The target is a PucR C-terminal helix-turn-helix domain-containing protein from Pseudomonadota, and the sequence used may be a single domain of it.

Target sequence: MTQDARAAQHFVSETLGSLATASPILQKSLRVFLECGSNATEAAELLHSHRNTLLRRLEKAEELLPRPLRKCRLDVAAALEVLAWTQNEE

The binder is a nanobody of 119 residues, numbered sequentially along the chain rather than by an antibody scheme.

Starting design: QVQLVESGGGLVQAGGSLRLSCTASGRTFSRLNVAWFRQAPGKEREFLATVNHSGTLIYYMDSVKGRFTISRDKGKNTVYLQMDSLKPEDTAVYYCTAIDLSYLYTRYWGQGTQVTVSS

Folding the sequences together gives this model.
Amino acid sequence: MTQDARAAQHFVSETLGSLATASPILQKSLRVFLECGSNATEAAELLHSHRNTLLRRLEKAEELLPRPLRKCRLDVAAALEVLAWTQNEE
Amino acid sequence: QVQLVESGGGLVQAGGSLRLSCTASGRTFSRLNVAWFRQAPGKEREFLATVNHSGTLIYYMDSVKGRFTISRDKGKNTVYLQMDSLKPEDTAVYYCTAIDLSYLYTRYWGQGTQVTVSS
């Protein structure tokens, strides 16, 4: 593992806390929500889910964060993107 | 389907600069998150930087932060990687890659462009 990869893993773990190892659907739900400018209706459409199902998943994802989402939205969005690019998702 | 074409690679002296381009064909450019990777011979492919579809989220790995700049131009369906202060260890094939948000994060890869930095 390169020094960059270790630093990125550390950033992801510090930023996402328990969400970093939670189920992929929780990670994906929050990632897509943030990429839609926090628009739950648009995010639910992209995820092919009901809006209420998405909201429940977002609540669970936010509970796993070490800090309130409102205080670290850009960091959380960046960490979720780094997680997506650096994992072997297929 | 999306096709990605990299260009702008070449040979450059250490300390020099290059600007790579990644042009996307297809009607979904506005929904693409784009990243740059590179792979040197005998090494693992490594993630360098990403810009999201709206251009509002940008992340750089530490080894390139401050030297490389990623940007996008919606009018040309193109993402750029401006590489400054190049070092011999930056020698690699550079790939752009994209994730299409509309198709359950389907990932697309370009064919790569060679960058060679001589001392």

The site is mostly helical. It includes the target's aromatic F11 and W85, the small nonpolar A77, A78 and V82, the acidic E35 and E81, and the basic K28 and R31. Every structure here, and every rise, fall or tie in binding, is a computational estimate rather than a measurement.

## Step 1: position 50

With T to Y at position 50 in place, the binder is predicted to fall far short of the starting design. In CDR2, T50 packs against the target's W85 and hydrogen bonds to it. With tyrosine, no reliable bound structure emerges, perhaps because its long, hydroxyl-tipped side chain cannot be accommodated. T50 stays.

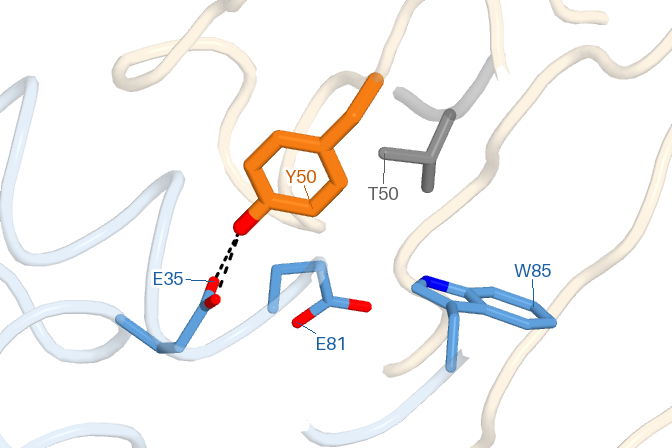
T to Y at position 50 near the target's E35, E81 and W85, with the old side chain gray, the new one orange and target residues blue. Here and below, any dashes link polar atoms that lie close in one sampled model; a bond that most other predictions lack is treated as absent in the text.

## Step 2: position 106

Changing T to P at position 106 likely favors complex formation, and the edit is carried forward. Neither residue holds a steady target contact from this CDR3 position. Elsewhere, the binder's L101 gains packing on the target's L46, while its Y105 leaves the target's R31 and V32. Proline restricts the backbone, so the benefit may come from loop shape.

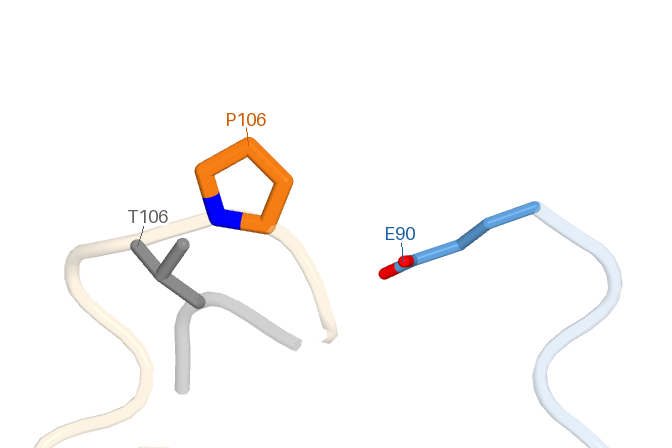
T to P at position 106, with the target's E90.

## Step 3: position 31

If you change R to S at position 31 of the binder, predicted binding goes down. This CDR1 arginine only grazes the target's L46, and serine makes no lasting contact, although the binder's F47 gains packing on the target's V82. These small shifts do not explain the loss. The arginine is kept.

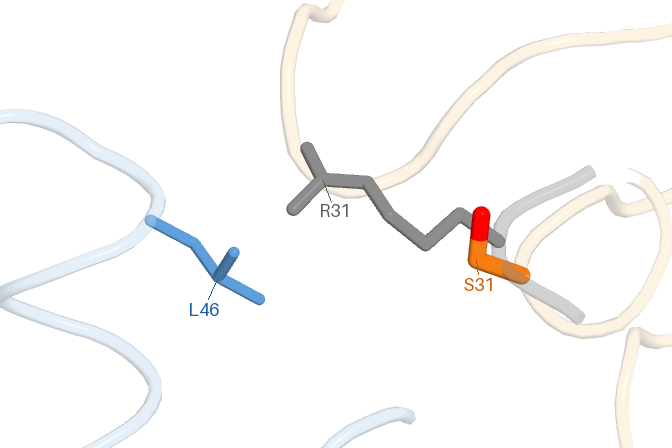
R to S at binder position 31, with the target's L46.

## Step 4: position 52

As a result of N to H at position 52, much of the predicted affinity is lost. N52, in CDR2, lies at the edge of contact with the target's E35, and the histidine variant cannot be docked with confidence. A lightly engaged residue may still have too little room for a ring. N52 remains.

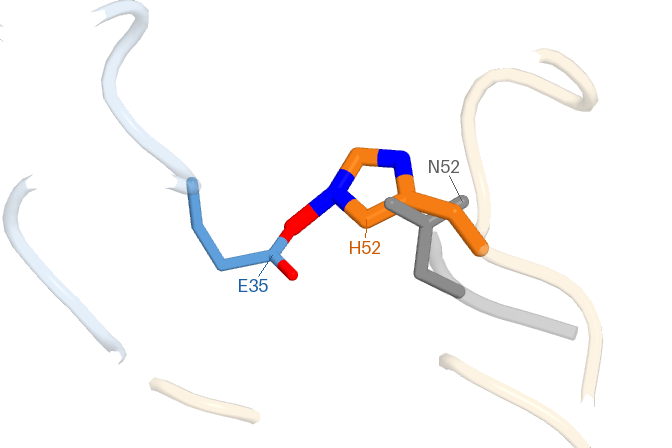
N to H at position 52, with the target's E35.

## Step 5: position 99

For I to R at position 99, computed affinity improves greatly over the best design so far. In CDR3, isoleucine simply packs on the target's W85. Arginine keeps that packing and adds a hydrogen bond to the backbone of the target's A84. A long stem with a polar tip can do both jobs, which seems to outweigh the nearby like charge of the target's R31. The edit is adopted.

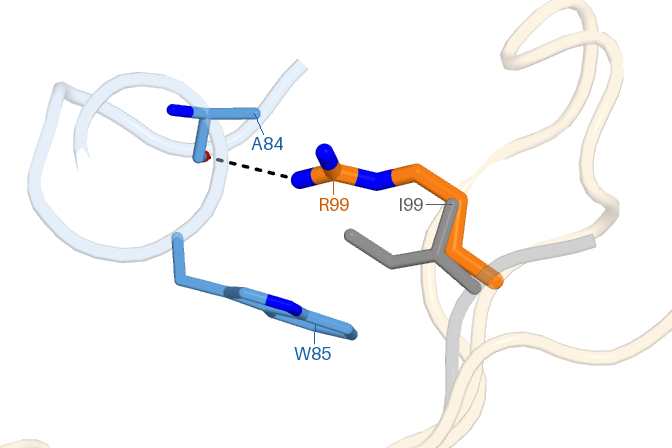
I to R at position 99, with the target's A84 and W85.

## Step 6: position 35

The modelled interaction of the variant with A to W at position 35 is far weaker than that of the best design so far. The binder's A35, in CDR1, lies against the target's W85. Replacing its methyl group with an indole leaves no dependable complex, probably because it crowds the space W85 occupies. Alanine stays.

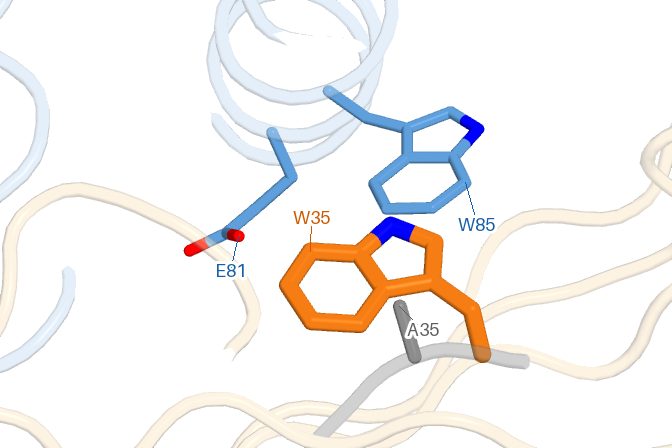
A to W at position 35, with the target's E81 and W85.

## Step 7: position 57

With L to S at position 57, the binder is predicted to underperform the best design so far. This CDR2 leucine covers the target's L74, A77 and A78, whereas serine only brushes the alanines. New packing by the binder's N33 and L101, on the target's E81 and E35 respectively, apparently cannot replace that hydrophobic cover. L57 is retained.

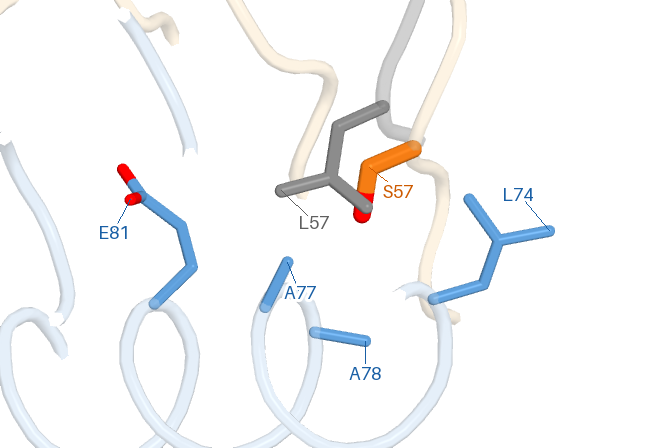
L to S at position 57, with the target's L74, A77, A78 and E81.

## Step 8: position 33

Changing N to D at position 33 likely disfavors complex formation. In CDR1, N33 hydrogen bonds to the target's E35 and E81. Aspartate has nearly the same shape but replaces the donor amide with a negative charge, which probably repels both glutamates. The binder's H53 also loses its hydrogen bond to the E35 backbone. N33 stays.

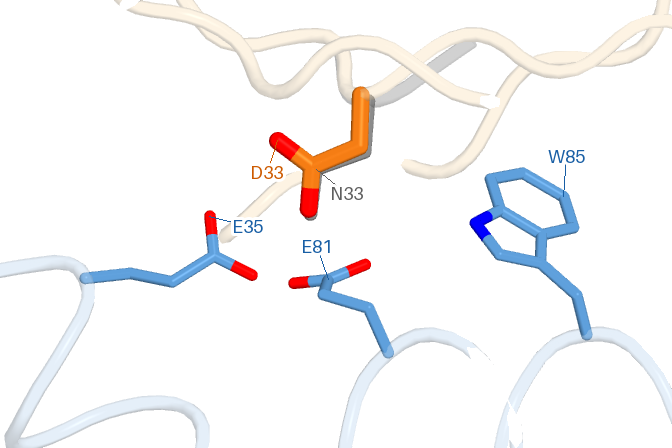
N to D at position 33, with the target's E35, E81 and W85.

## Step 9: position 50

If you change T to F at position 50, predicted binding stays about level. Phenylalanine gives up the hydrogen bond to the target's W85 but packs on both W85 and E81, perhaps an even trade. The binder's H53 again loses its backbone bond. Since a ring fits, tyrosine's hydroxyl may have been the problem in step 1, though that test used an earlier design. Threonine is kept.

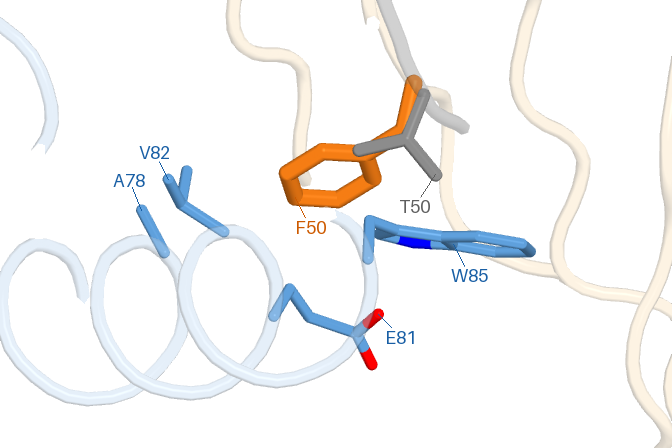
T to F at position 50, with the target's A78, E81, V82 and W85.

## Step 10: position 101

With L to Q at position 101, predicted affinity is neither gained nor lost to any clear degree. Both side chains pack on the target's L46 from CDR3, suggesting that reach matters more here than being nonpolar. The binder's H53 loses its bond to the target's E35 backbone, with no evident cost. Leucine remains.

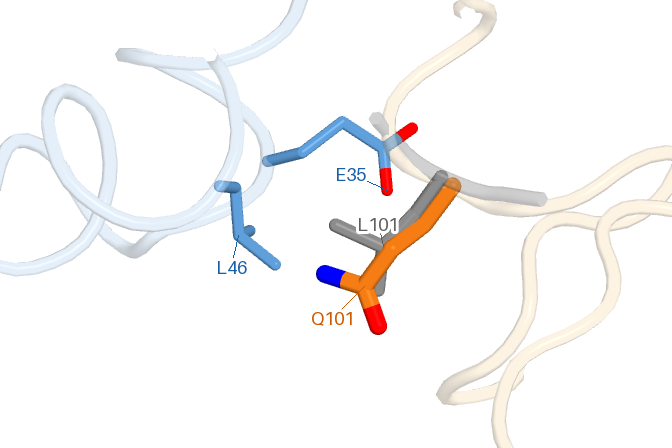
L to Q at position 101, with the target's E35 and L46.

## Step 11: position 104

For L to F at position 104, computed affinity is roughly retained from the best design so far. This CDR3 leucine rests on the target's H48. Phenylalanine reaches the target's L47 as well, and the binder's L101 picks up the target's E35. The extra packing brings no apparent advantage, and the edit is not adopted.

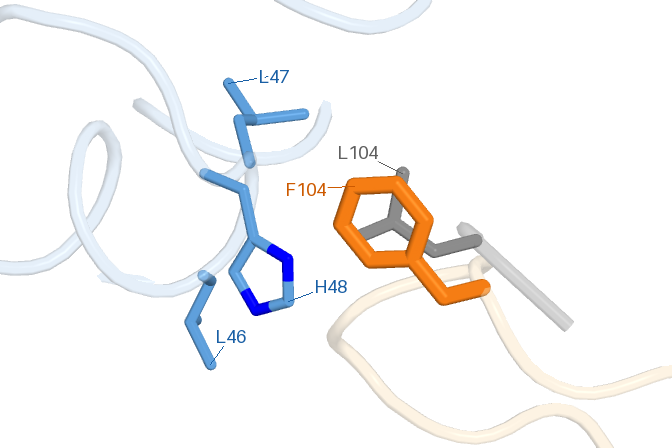
L to F at position 104, with the target's L46, L47 and H48.

## Step 12: position 59

The modelled interaction of the variant with Y to H at position 59 loses strength against the best design so far. Either ring packs from CDR2 onto the target's F11 and V82, but the smaller, more polar histidine may suit this hydrophobic patch less well. Around the target's E35, the binder's L101 gains packing and its H53 loses the backbone bond. Y59 stays.

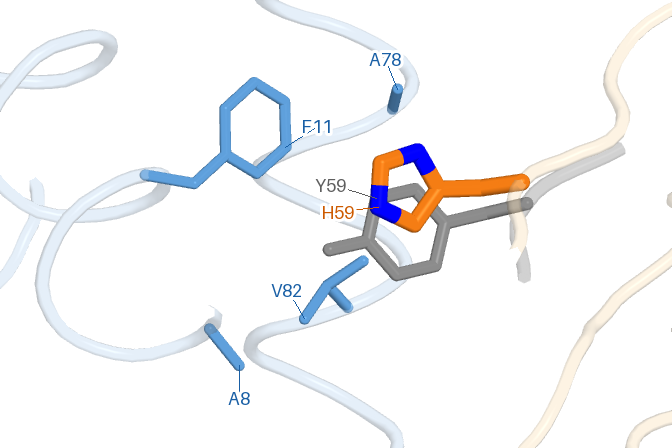
Y to H at position 59, with the target's A8, F11, A78 and V82.

## Step 13: position 101

With L to I at position 101, the binder is predicted to trail the best design so far. Isoleucine only skims the target's E35 and L46. The binder's S102, Y103 and L104 lose packing on the target's L46, R31 and H48, respectively, although its R99 gains a salt bridge to the target's E81. Unlike leucine and glutamine, isoleucine branches next to the backbone, which may distort the loop. The edit is dropped.

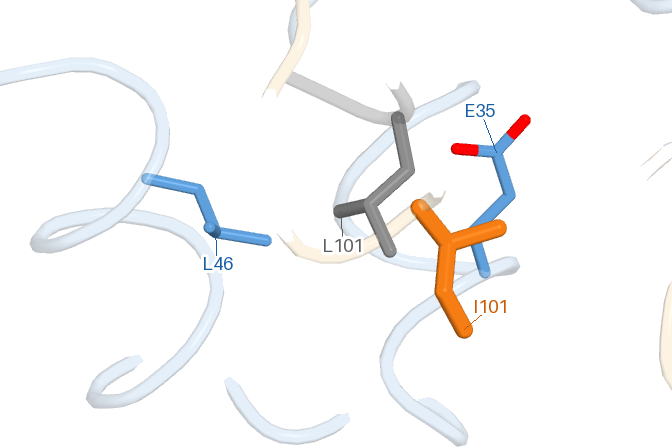
L to I at position 101, with the target's E35 and L46.

## Step 14: position 107

Changing R to A at position 107 likely leaves complex formation largely unaffected. This CDR3 arginine hydrogen bonds to the backbone of the target's A84 and W85, packs on W85 and E89, and forms a salt bridge with E89. Alanine keeps none of this. Such polar contacts may barely repay the cost of displacing water and fixing a flexible side chain. R107 remains.

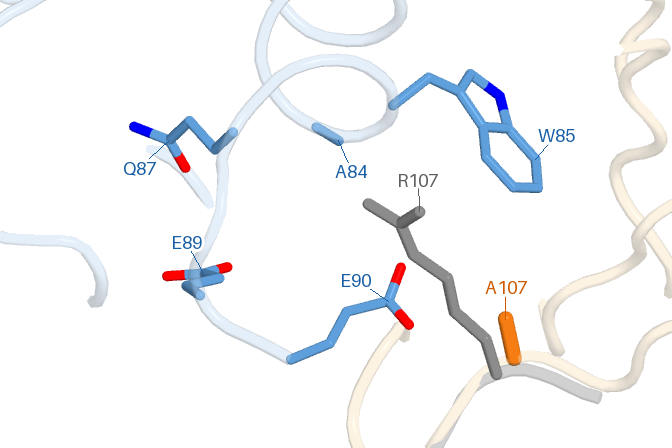
R to A at position 107, with the target's A84, W85, Q87, E89 and E90.

## Step 15: position 103

If you change Y to N at position 103, predicted binding holds roughly steady. From CDR3, tyrosine packs on the target's K28 and R31 and hydrogen bonds to its E81. Asparagine keeps only the K28 contact, but the binder's R99 now forms a salt bridge with E81, possibly compensating. Tyrosine is kept.

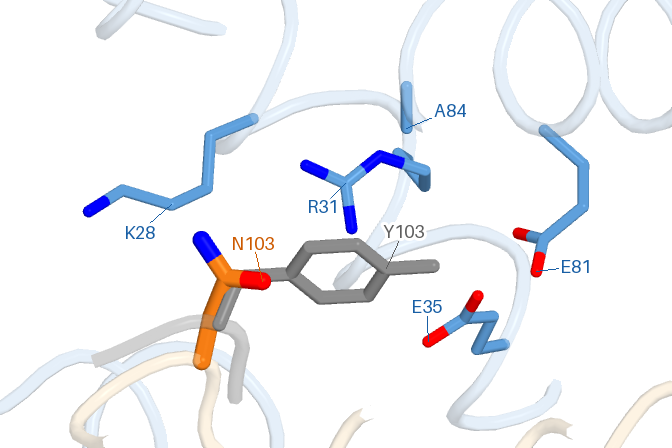
Y to N at position 103, with the target's K28, R31, E35, E81 and A84.

## Step 16: position 104

As a result of N replacing L at position 104, predicted affinity is gained, and the edit is kept. Leucine rests on the target's H48, whereas asparagine packs on the target's K28, hydrogen bonds to its R31 and makes a backbone hydrogen bond with its Q87.

The binder's L101 and S102 leave the target's L46, and its H53 loses the bond to the E35 backbone. Meanwhile the binder's N33 and N52 pack on the target's E81 and E35, respectively, and its R99 forms a salt bridge with E81. A small polar side chain may let CDR3 settle on a different surface, something the bulkier phenylalanine does not do.

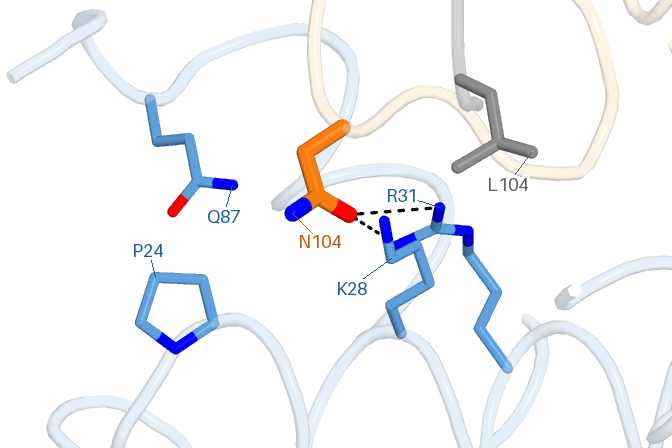
L to N at position 104, with the old binder laid onto the new pose and the target's P24, K28, R31 and Q87 drawn.

The best design overall carries T to P at position 106, I to R at position 99 and L to N at position 104, all in CDR3. Its interface is modelled with confidence, and it is predicted to bind far better than the starting design.

Final design: QVQLVESGGGLVQAGGSLRLSCTASGRTFSRLNVAWFRQAPGKEREFLATVNHSGTLIYYMDSVKGRFTISRDKGKNTVYLQMDSLKPEDTAVYYCTARDLSYNYPRYWGQGTQVTVSS

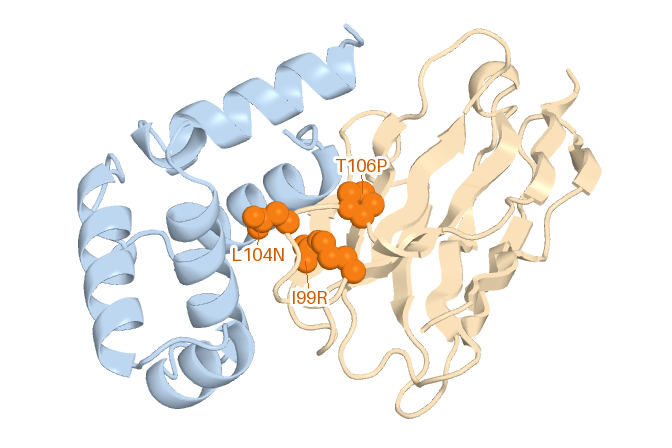
The whole final complex, with the target pale blue, the binder pale orange and side chains that differ from the start as orange spheres.

## What this target wants from a binder

The predictions favor a close fit around the target's W85, which is enclosed by the binder's A35, F37, F47, T50, T97, R99 and P106. They favor a small residue at position 35, threonine or phenylalanine at 50, and especially arginine at 99, where it combines packing with polar contacts. The binder's L57 and Y59 supply sizeable hydrophobic cover for the target's A77, A78, F11 and V82, while neutral amides at binder positions 33 and 52 suit the acidic E35 and E81.

In CDR3, the predictions favor proline at 106 and asparagine at 104, with the loop lying along the target's K28 and R31. Positions 103 and 107 look more forgiving, at least before the last edit.

Predicted binding suffers most from tryptophan at binder position 35, tyrosine at 50 and histidine at 52. The predictions also argue against a negative charge at 33, smaller polar residues at 57 and 59, isoleucine at 101, and serine in place of the binder's R31.